Reading a minibinder's interface with a DUF6922 domain-containing protein

The surface our binder covers on its target, a DUF6922 domain-containing protein, is mostly helical, with a cluster of aromatic side chains, several threonines, and charges of both signs. Every structure and binding effect we discuss is a computed prediction, not an experimental result.

Here is the target: MKTNLKPNLRRTLFWDVDYDKIKWNKNYQFIIERVLERGTFDEWKEIKRYYGIEKIKEAALQARWLDQTTLSFCSAYFKTPVNQFRCYTLRLSNPAPWVF

And here is the starting minibinder, 93 residues long: QLLAAGVLKPATARFMEDDDEGNSVYIVEIRKLEPKRVFVESFRLNIDGVEREFIANKEIDADGEFMGPIIKVPIGSPPPTVTLTAARVRVLN

Predicted structure:
Amino acid sequence: MKTNLKPNLRRTLFWDVDYDKIKWNKNYQFIIERVLERGTFDEWKEIKRYYGIEKIKEAALQARWLDQTTLSFCSAYFKTPVNQFRCYTLRLSNPAPWVF
Amino acid sequence: QLLAAGVLKPATARFMEDDDEGNSVYIVEIRKLEPKRVFVESFRLNIDGVEREFIANKEIDADGEFMGPIIKVPIGSPPPTVTLTAARVRVLN
Repeated sequence: MKTNLKPNLRRTLFWDVDYDKIKWNKNYQFIIERVLERGTFDEWKEIKRYYGIEKIKEAALQARWLDQTTLSFCSAYFKTPVNQFRCYTLRLSNPAPWVF
Repeated sequence: QLLAAGVLKPATARFMEDDDEGNSVYIVEIRKLEPKRVFVESFRLNIDGVEREFIANKEIDADGEFMGPIIKVPIGSPPPTVTLTAARVRVLN
């Protein structure tokens, strides 16, 4: 039986909040976005273990912002066209240059 | 810029999984050599002899690294050979 330990993520990944007050279950959107944007592959595996792939995909689709590299990774990994990602749609509404 | 000389480590490709389309999926890790803040504008990879450029515009802070592009090869293929051949980077203060 797998223990339900919190994800083993670096404190430095969350420099902007009180790490010891993070609600790992409740704050999943914030945590998943942070790991997708700035995390290592080992940290990716931790959020896969803790949240599961379906929750990660949903969080990626709902993110208001993902940088170019992260969006490309998510689109390729989840086999999901970029136009299904909210961050892509929001950028079309605010047409700053965003080129792959 | 000469990446092994002081800014980025040589690229590595790590196995992620086999997908349901007949591919083995690998992730390229972009890692810095020293604990400095590094902004990566772009980088070039040679992947099994084919040169490709990638736009990043992404910071790797302190003890960080980030996941780069995915490489898919048919299941049963040898692991891809990946070399970081160039990068446009800035070290941040």

We compare each mutant with the template, meaning the best design so far. All edits are in the binder.

We begin with E17Y, on strand 1. The binder's Glu17 forms a salt bridge with the target's Lys48, and both hydrogen-bonds to and rests against its Tyr77. Relative to the template, E17Y is predicted to be highly detrimental to binding. The mutant cannot be placed reliably on the target, but losing the charge pair is a plausible cause.

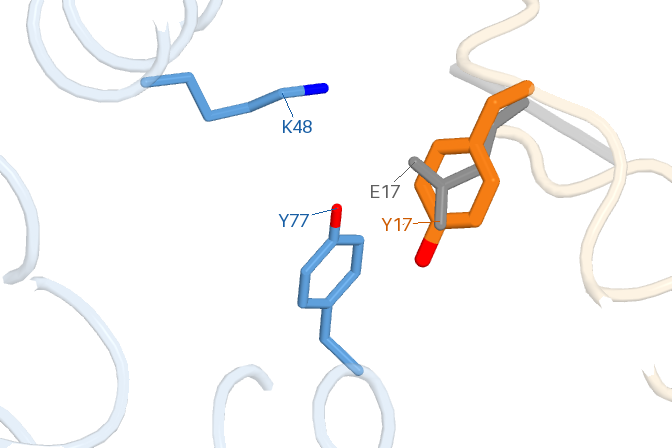
E17Y overlaid on the template's pose, with the old side chain gray, the new one orange, and target Lys48 and Tyr77 blue. Here and below, any dashes link polar atoms that lie close in one sampled model; the discussion ignores those that don't recur across predictions.

E21R changes a loop glutamate that lies against the target's Lys79. When it is introduced, the modelled complex is far weaker. Its geometry is uncertain, though a positive charge beside that lysine would probably be repelled.

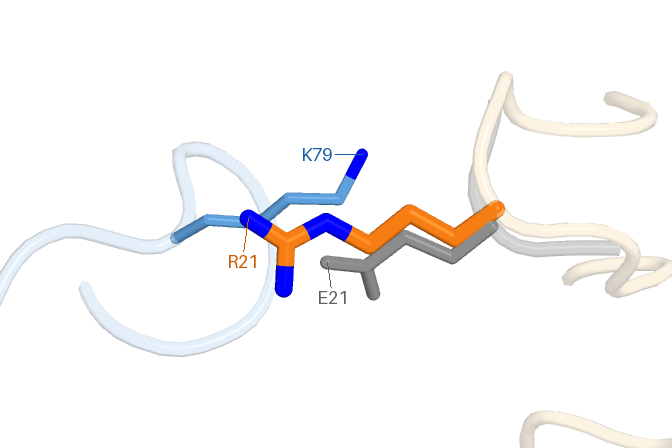
E21R overlaid on the template's pose, beside target Lys79.

On strand 2, I27V shortens an isoleucine touching the target's Phe41 and Phe73. Once it is made, the predicted interaction is essentially preserved. Valine still reaches both rings, so the extra carbon seems dispensable. The template keeps isoleucine.

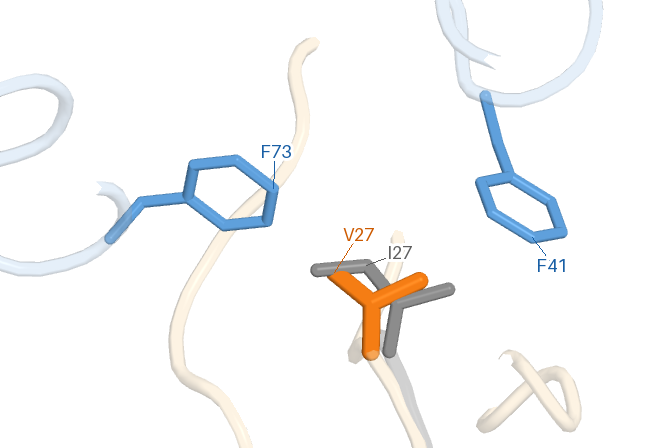
I27V with target Phe41 and Phe73.

The binder's Lys58, on strand 5, lies against the target's Asp67 in a salt bridge, and hydrogen-bonds to its Thr70 and the backbone of its Glu37. Consider K58Y, which is expected to worsen binding greatly. We get no dependable arrangement, but tyrosine presumably cannot replace a charged group that serves all those partners.

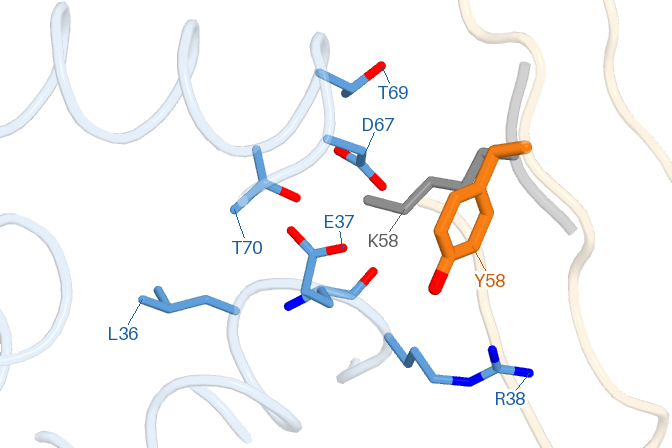
K58Y overlaid on the template's pose, near target Glu37, Asp67 and Thr70.

F15Y/M67Q changes Phe15 on strand 1, which only grazes the target's Phe41, and Met67 on strand 6, which nestles among the target's Thr40, Phe41, Trp44 and Phe73. What the pair does to predicted binding is weaken it severely. No clear binding mode emerges. A polar amide among aromatic rings is the natural suspect, but we cannot separate the edits.

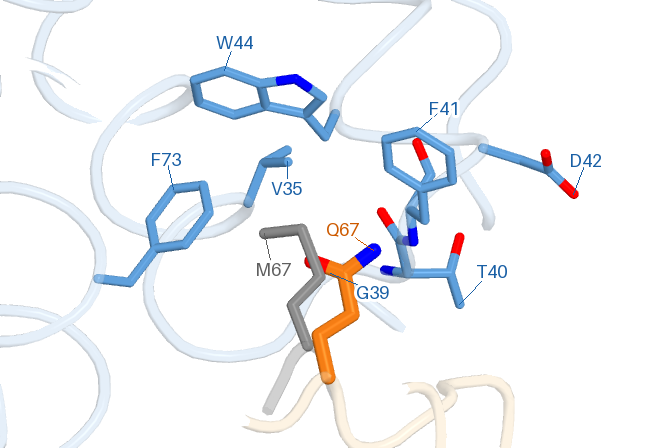
M67Q overlaid on the template's pose, among target Thr40, Phe41, Trp44 and Phe73.

R14E/M16I lies on strand 1. The binder's Arg14 leans on the target's Phe41 and pairs with its Asp42, while sitting near its like-charged Lys45. The binder's Met16 contacts the target's Phe41, Trp44, Phe73 and Tyr77. Together the edits are predicted to be detrimental to binding. The new contacts are unresolved, and either the charge reversal or the branched isoleucine could be responsible.

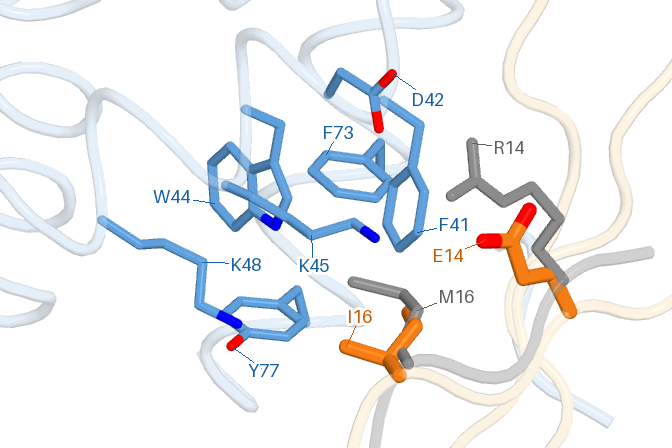
R14E/M16I with target Phe41, Asp42, Trp44, Lys45, Phe73 and Tyr77.

F66H replaces a strand 6 phenylalanine resting on the target's Thr69. When histidine is introduced, the computed complex is much weaker. We cannot say where the new ring settles, but it may be too small and polar for this spot.

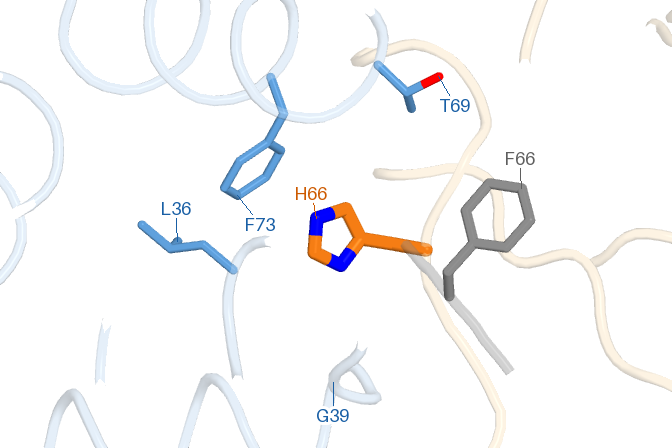
F66H overlaid on the template's pose, near target Thr69 and Phe73.

E17V returns us to the glutamate that engages the target's Lys48 and Tyr77. Once this edit is made, the predicted interaction is badly undermined. There is no trustworthy structure to inspect, but valine, like tyrosine, cannot make the salt bridge, which may explain both results.

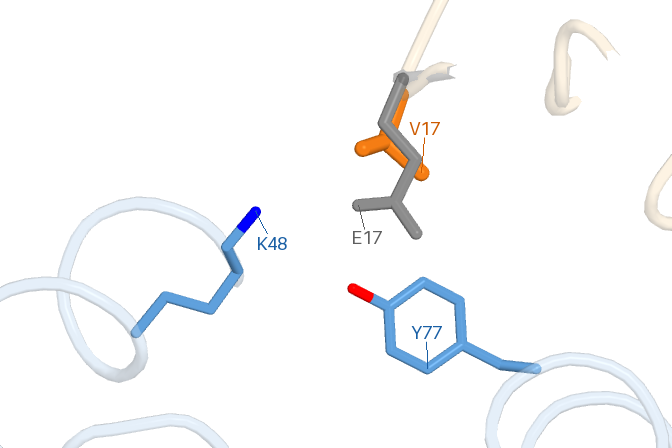
E17V overlaid on the template's pose, with target Lys48 and Tyr77.

Now consider F66Q, which removes the ring lying on the target's Thr69 and is expected to worsen binding sharply. The mutant's placement is uncertain. Taken with histidine, glutamine suggests that this position prefers a large nonpolar group.

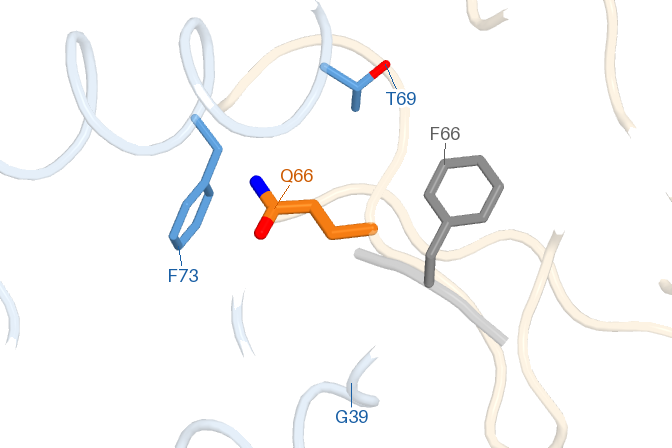
F66Q overlaid on the template's pose, near target Gly39, Thr69 and Phe73.

Further along strand 6, K72R replaces a lysine that just brushes the target's Ala76 and Lys79. What it does to predicted binding is strengthen it greatly. Arginine hydrogen-bonds to the target backbone at Ala76 and Tyr77 and lies against Lys79, while the binder's Lys58 gains contact with the target's Thr69. The broad guanidinium group's hydrogen bonds probably outweigh the like charge nearby. This mutant becomes the template.

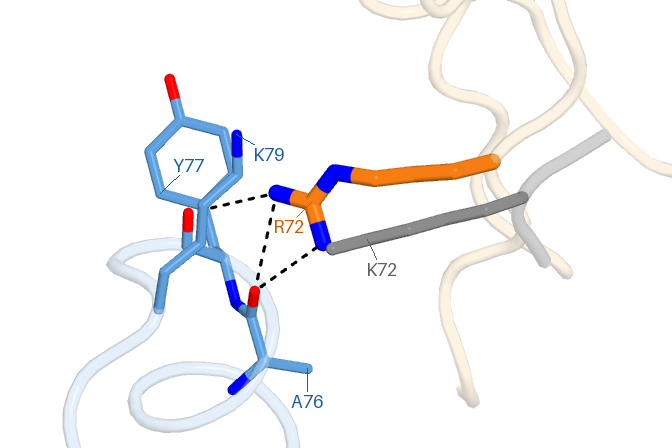
K72R with target Ala76, Tyr77 and Lys79.

G68Q adds a side chain on the same strand, where glycine hardly reaches the target's Phe73. Relative to the template, it is predicted to be detrimental to binding. Yet glutamine settles against that ring, and the binder's Asp61 gains a salt bridge with the target's Arg10. These contacts do not explain the loss.

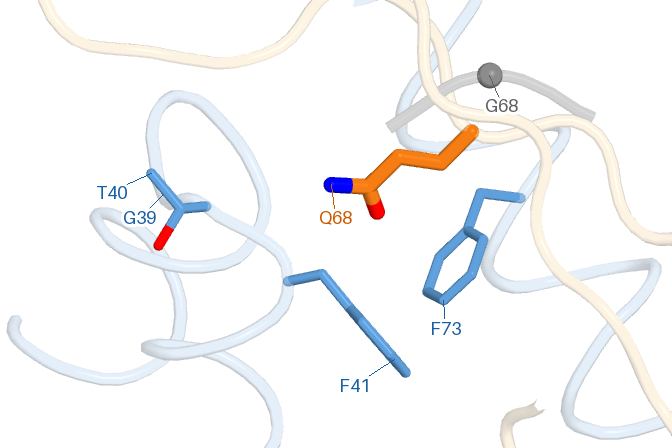
G68Q with target Thr40, Phe41 and Phe73.

R14Y replaces the arginine beside the target's Phe41, Asp42 and Lys45. When it is introduced, the modelled complex is far weaker. Tyrosine only skims Phe41, although the binder's Glu29 and Met67 pick up contacts with the target's Phe41 and Phe73, respectively. Perhaps the salt bridge is given up with too little in return.

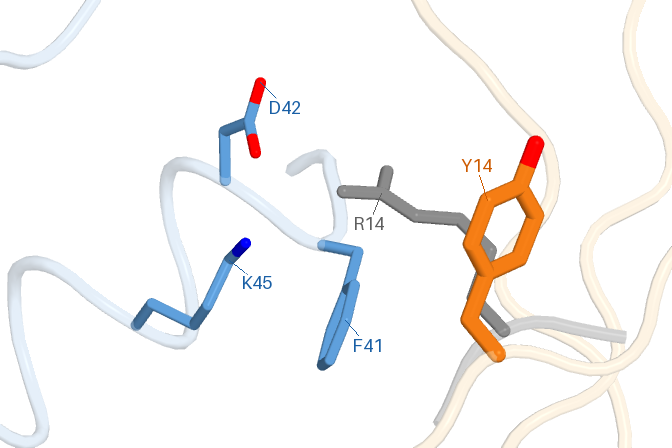
R14Y with target Phe41, Asp42 and Lys45.

R14E, now alone, reverses the charge of that same arginine. Once it is made, the predicted interaction is strengthened. As with tyrosine, contact with the target's Phe41 is marginal, and the binder's Glu29 comes to rest on that ring. The difference may be a negative charge suiting the target's Lys45, though no salt bridge appears. This also casts suspicion on M16I in the earlier pair, albeit on a different template. R14E joins K72R in the template.

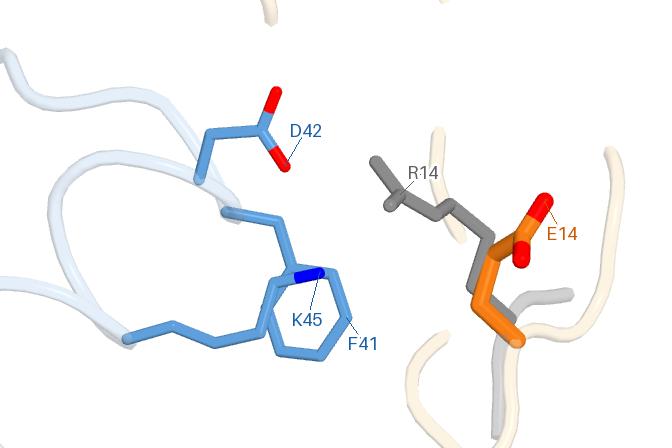
R14E with target Phe41, Asp42 and Lys45.

Consider I27V on this template, again trimming the isoleucine against the target's Phe41 and Phe73. It is expected to leave binding about where it was. Valine now touches only Phe41, so reaching Phe73 from here seems to matter little. Isoleucine stays.

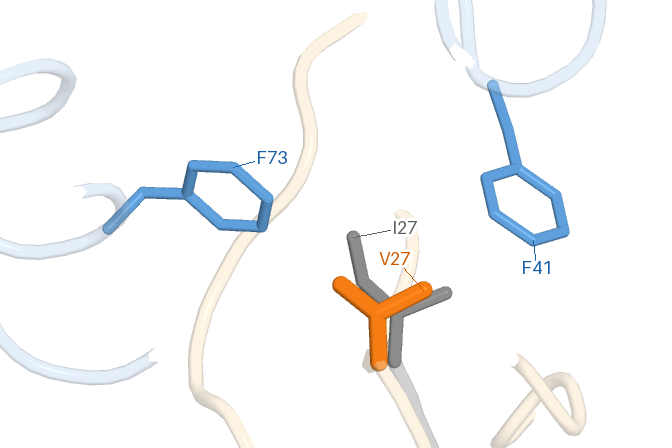
I27V with target Phe41 and Phe73.

E29V/F43Y changes Glu29 on strand 2, which rests on the target's Phe41, and Phe43 on strand 3, which has no lasting target contact. What the pair does to computed binding is strengthen it. Valine keeps the Phe41 contact, tyrosine finds no steady partner on the target, and the binder's Lys58 loses touch with the target's Thr69. A nonpolar neighbor may suit Phe41 better, but neither edit can be credited alone. Both enter the template.

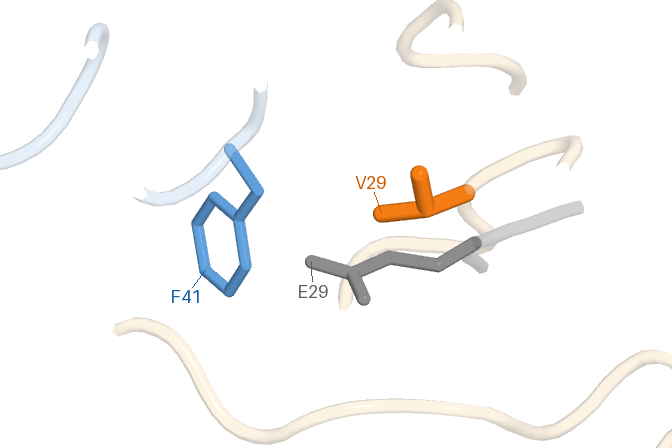
E29V with target Phe41.

D61G removes a loop aspartate that pairs with the target's Arg38. Relative to the template, it is predicted to be roughly neutral for binding. Glycine makes no persistent contact, suggesting that this salt bridge adds little. The template keeps aspartate.

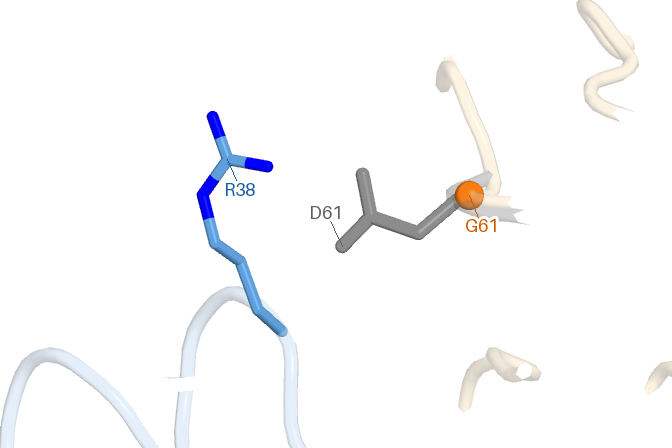
D61G with target Arg38.

E17I again replaces the glutamate held by the target's Lys48 and Tyr77. When it is introduced, the modelled complex is much weaker. Isoleucine touches the target's Tyr77 and Lys79 but makes neither polar bond. The binder's Met16 also loses the target's Phe41, while its Phe66 and the backbone of its Ala56 lose the target's Thr69. The glutamate may therefore help seat the whole interface.

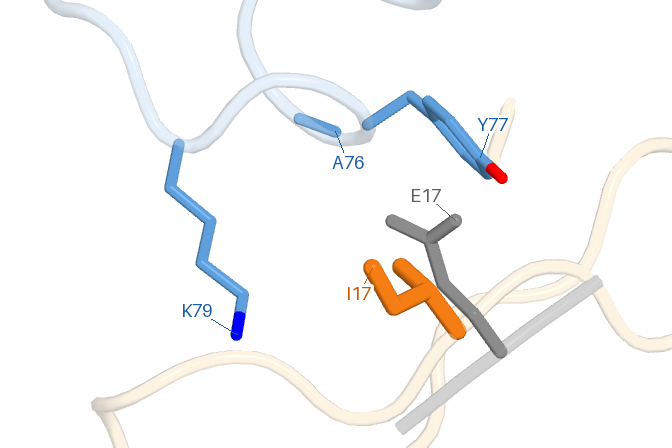
E17I with the old binder overlaid on the new pose, near target Ala76, Tyr77 and Lys79.

The best design overall carries R14E/E29V/F43Y/K72R. It is predicted to bind far better than the start, and its interface is modelled with confidence.

Its sequence is: QLLAAGVLKPATAEFMEDDDEGNSVYIVVIRKLEPKRVFVESYRLNIDGVEREFIANKEIDADGEFMGPIIRVPIGSPPPTVTLTAARVRVLN

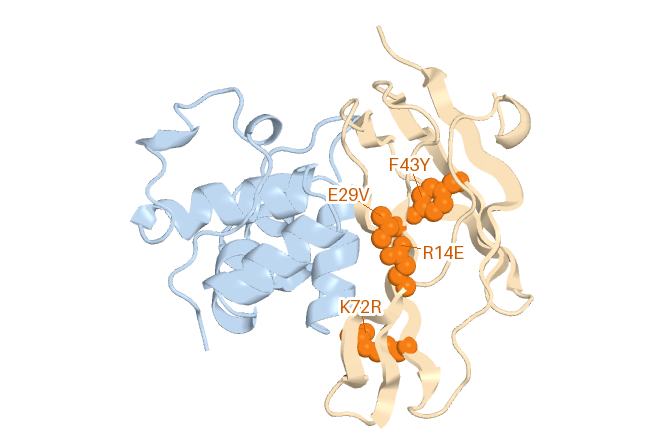
The final complex, with the target pale blue, the binder pale orange, and side chains that differ from the start as orange spheres.

So what does this target want? The predictions favor nonpolar side chains over its Phe41, Trp44, Phe73 and Tyr77, supplied by the binder's Met16, Ile27, Val29, Met67 and Ile70, with Phe66 resting on the target's Thr69. Val29 is supported only alongside Tyr43. Around that patch, they favor specific polar partners: glutamate at binder position 17 for the target's Lys48 and Tyr77, lysine at 58 for its Asp67, glutamate at 21 for its Lys79, and arginine at 72 for its backbone at Ala76 and Tyr77. At binder position 14 they prefer glutamate, while 27 tolerates valine and 61 tolerates glycine.

In the binder, the predictions argue against removing the charge at 17 or 58, reversing it at 21, and placing tyrosine at 14, glutamine at 68 or polar residues at 66. Less certainly, since each comes paired with another edit, they also disfavor isoleucine at 16 and glutamine at 67.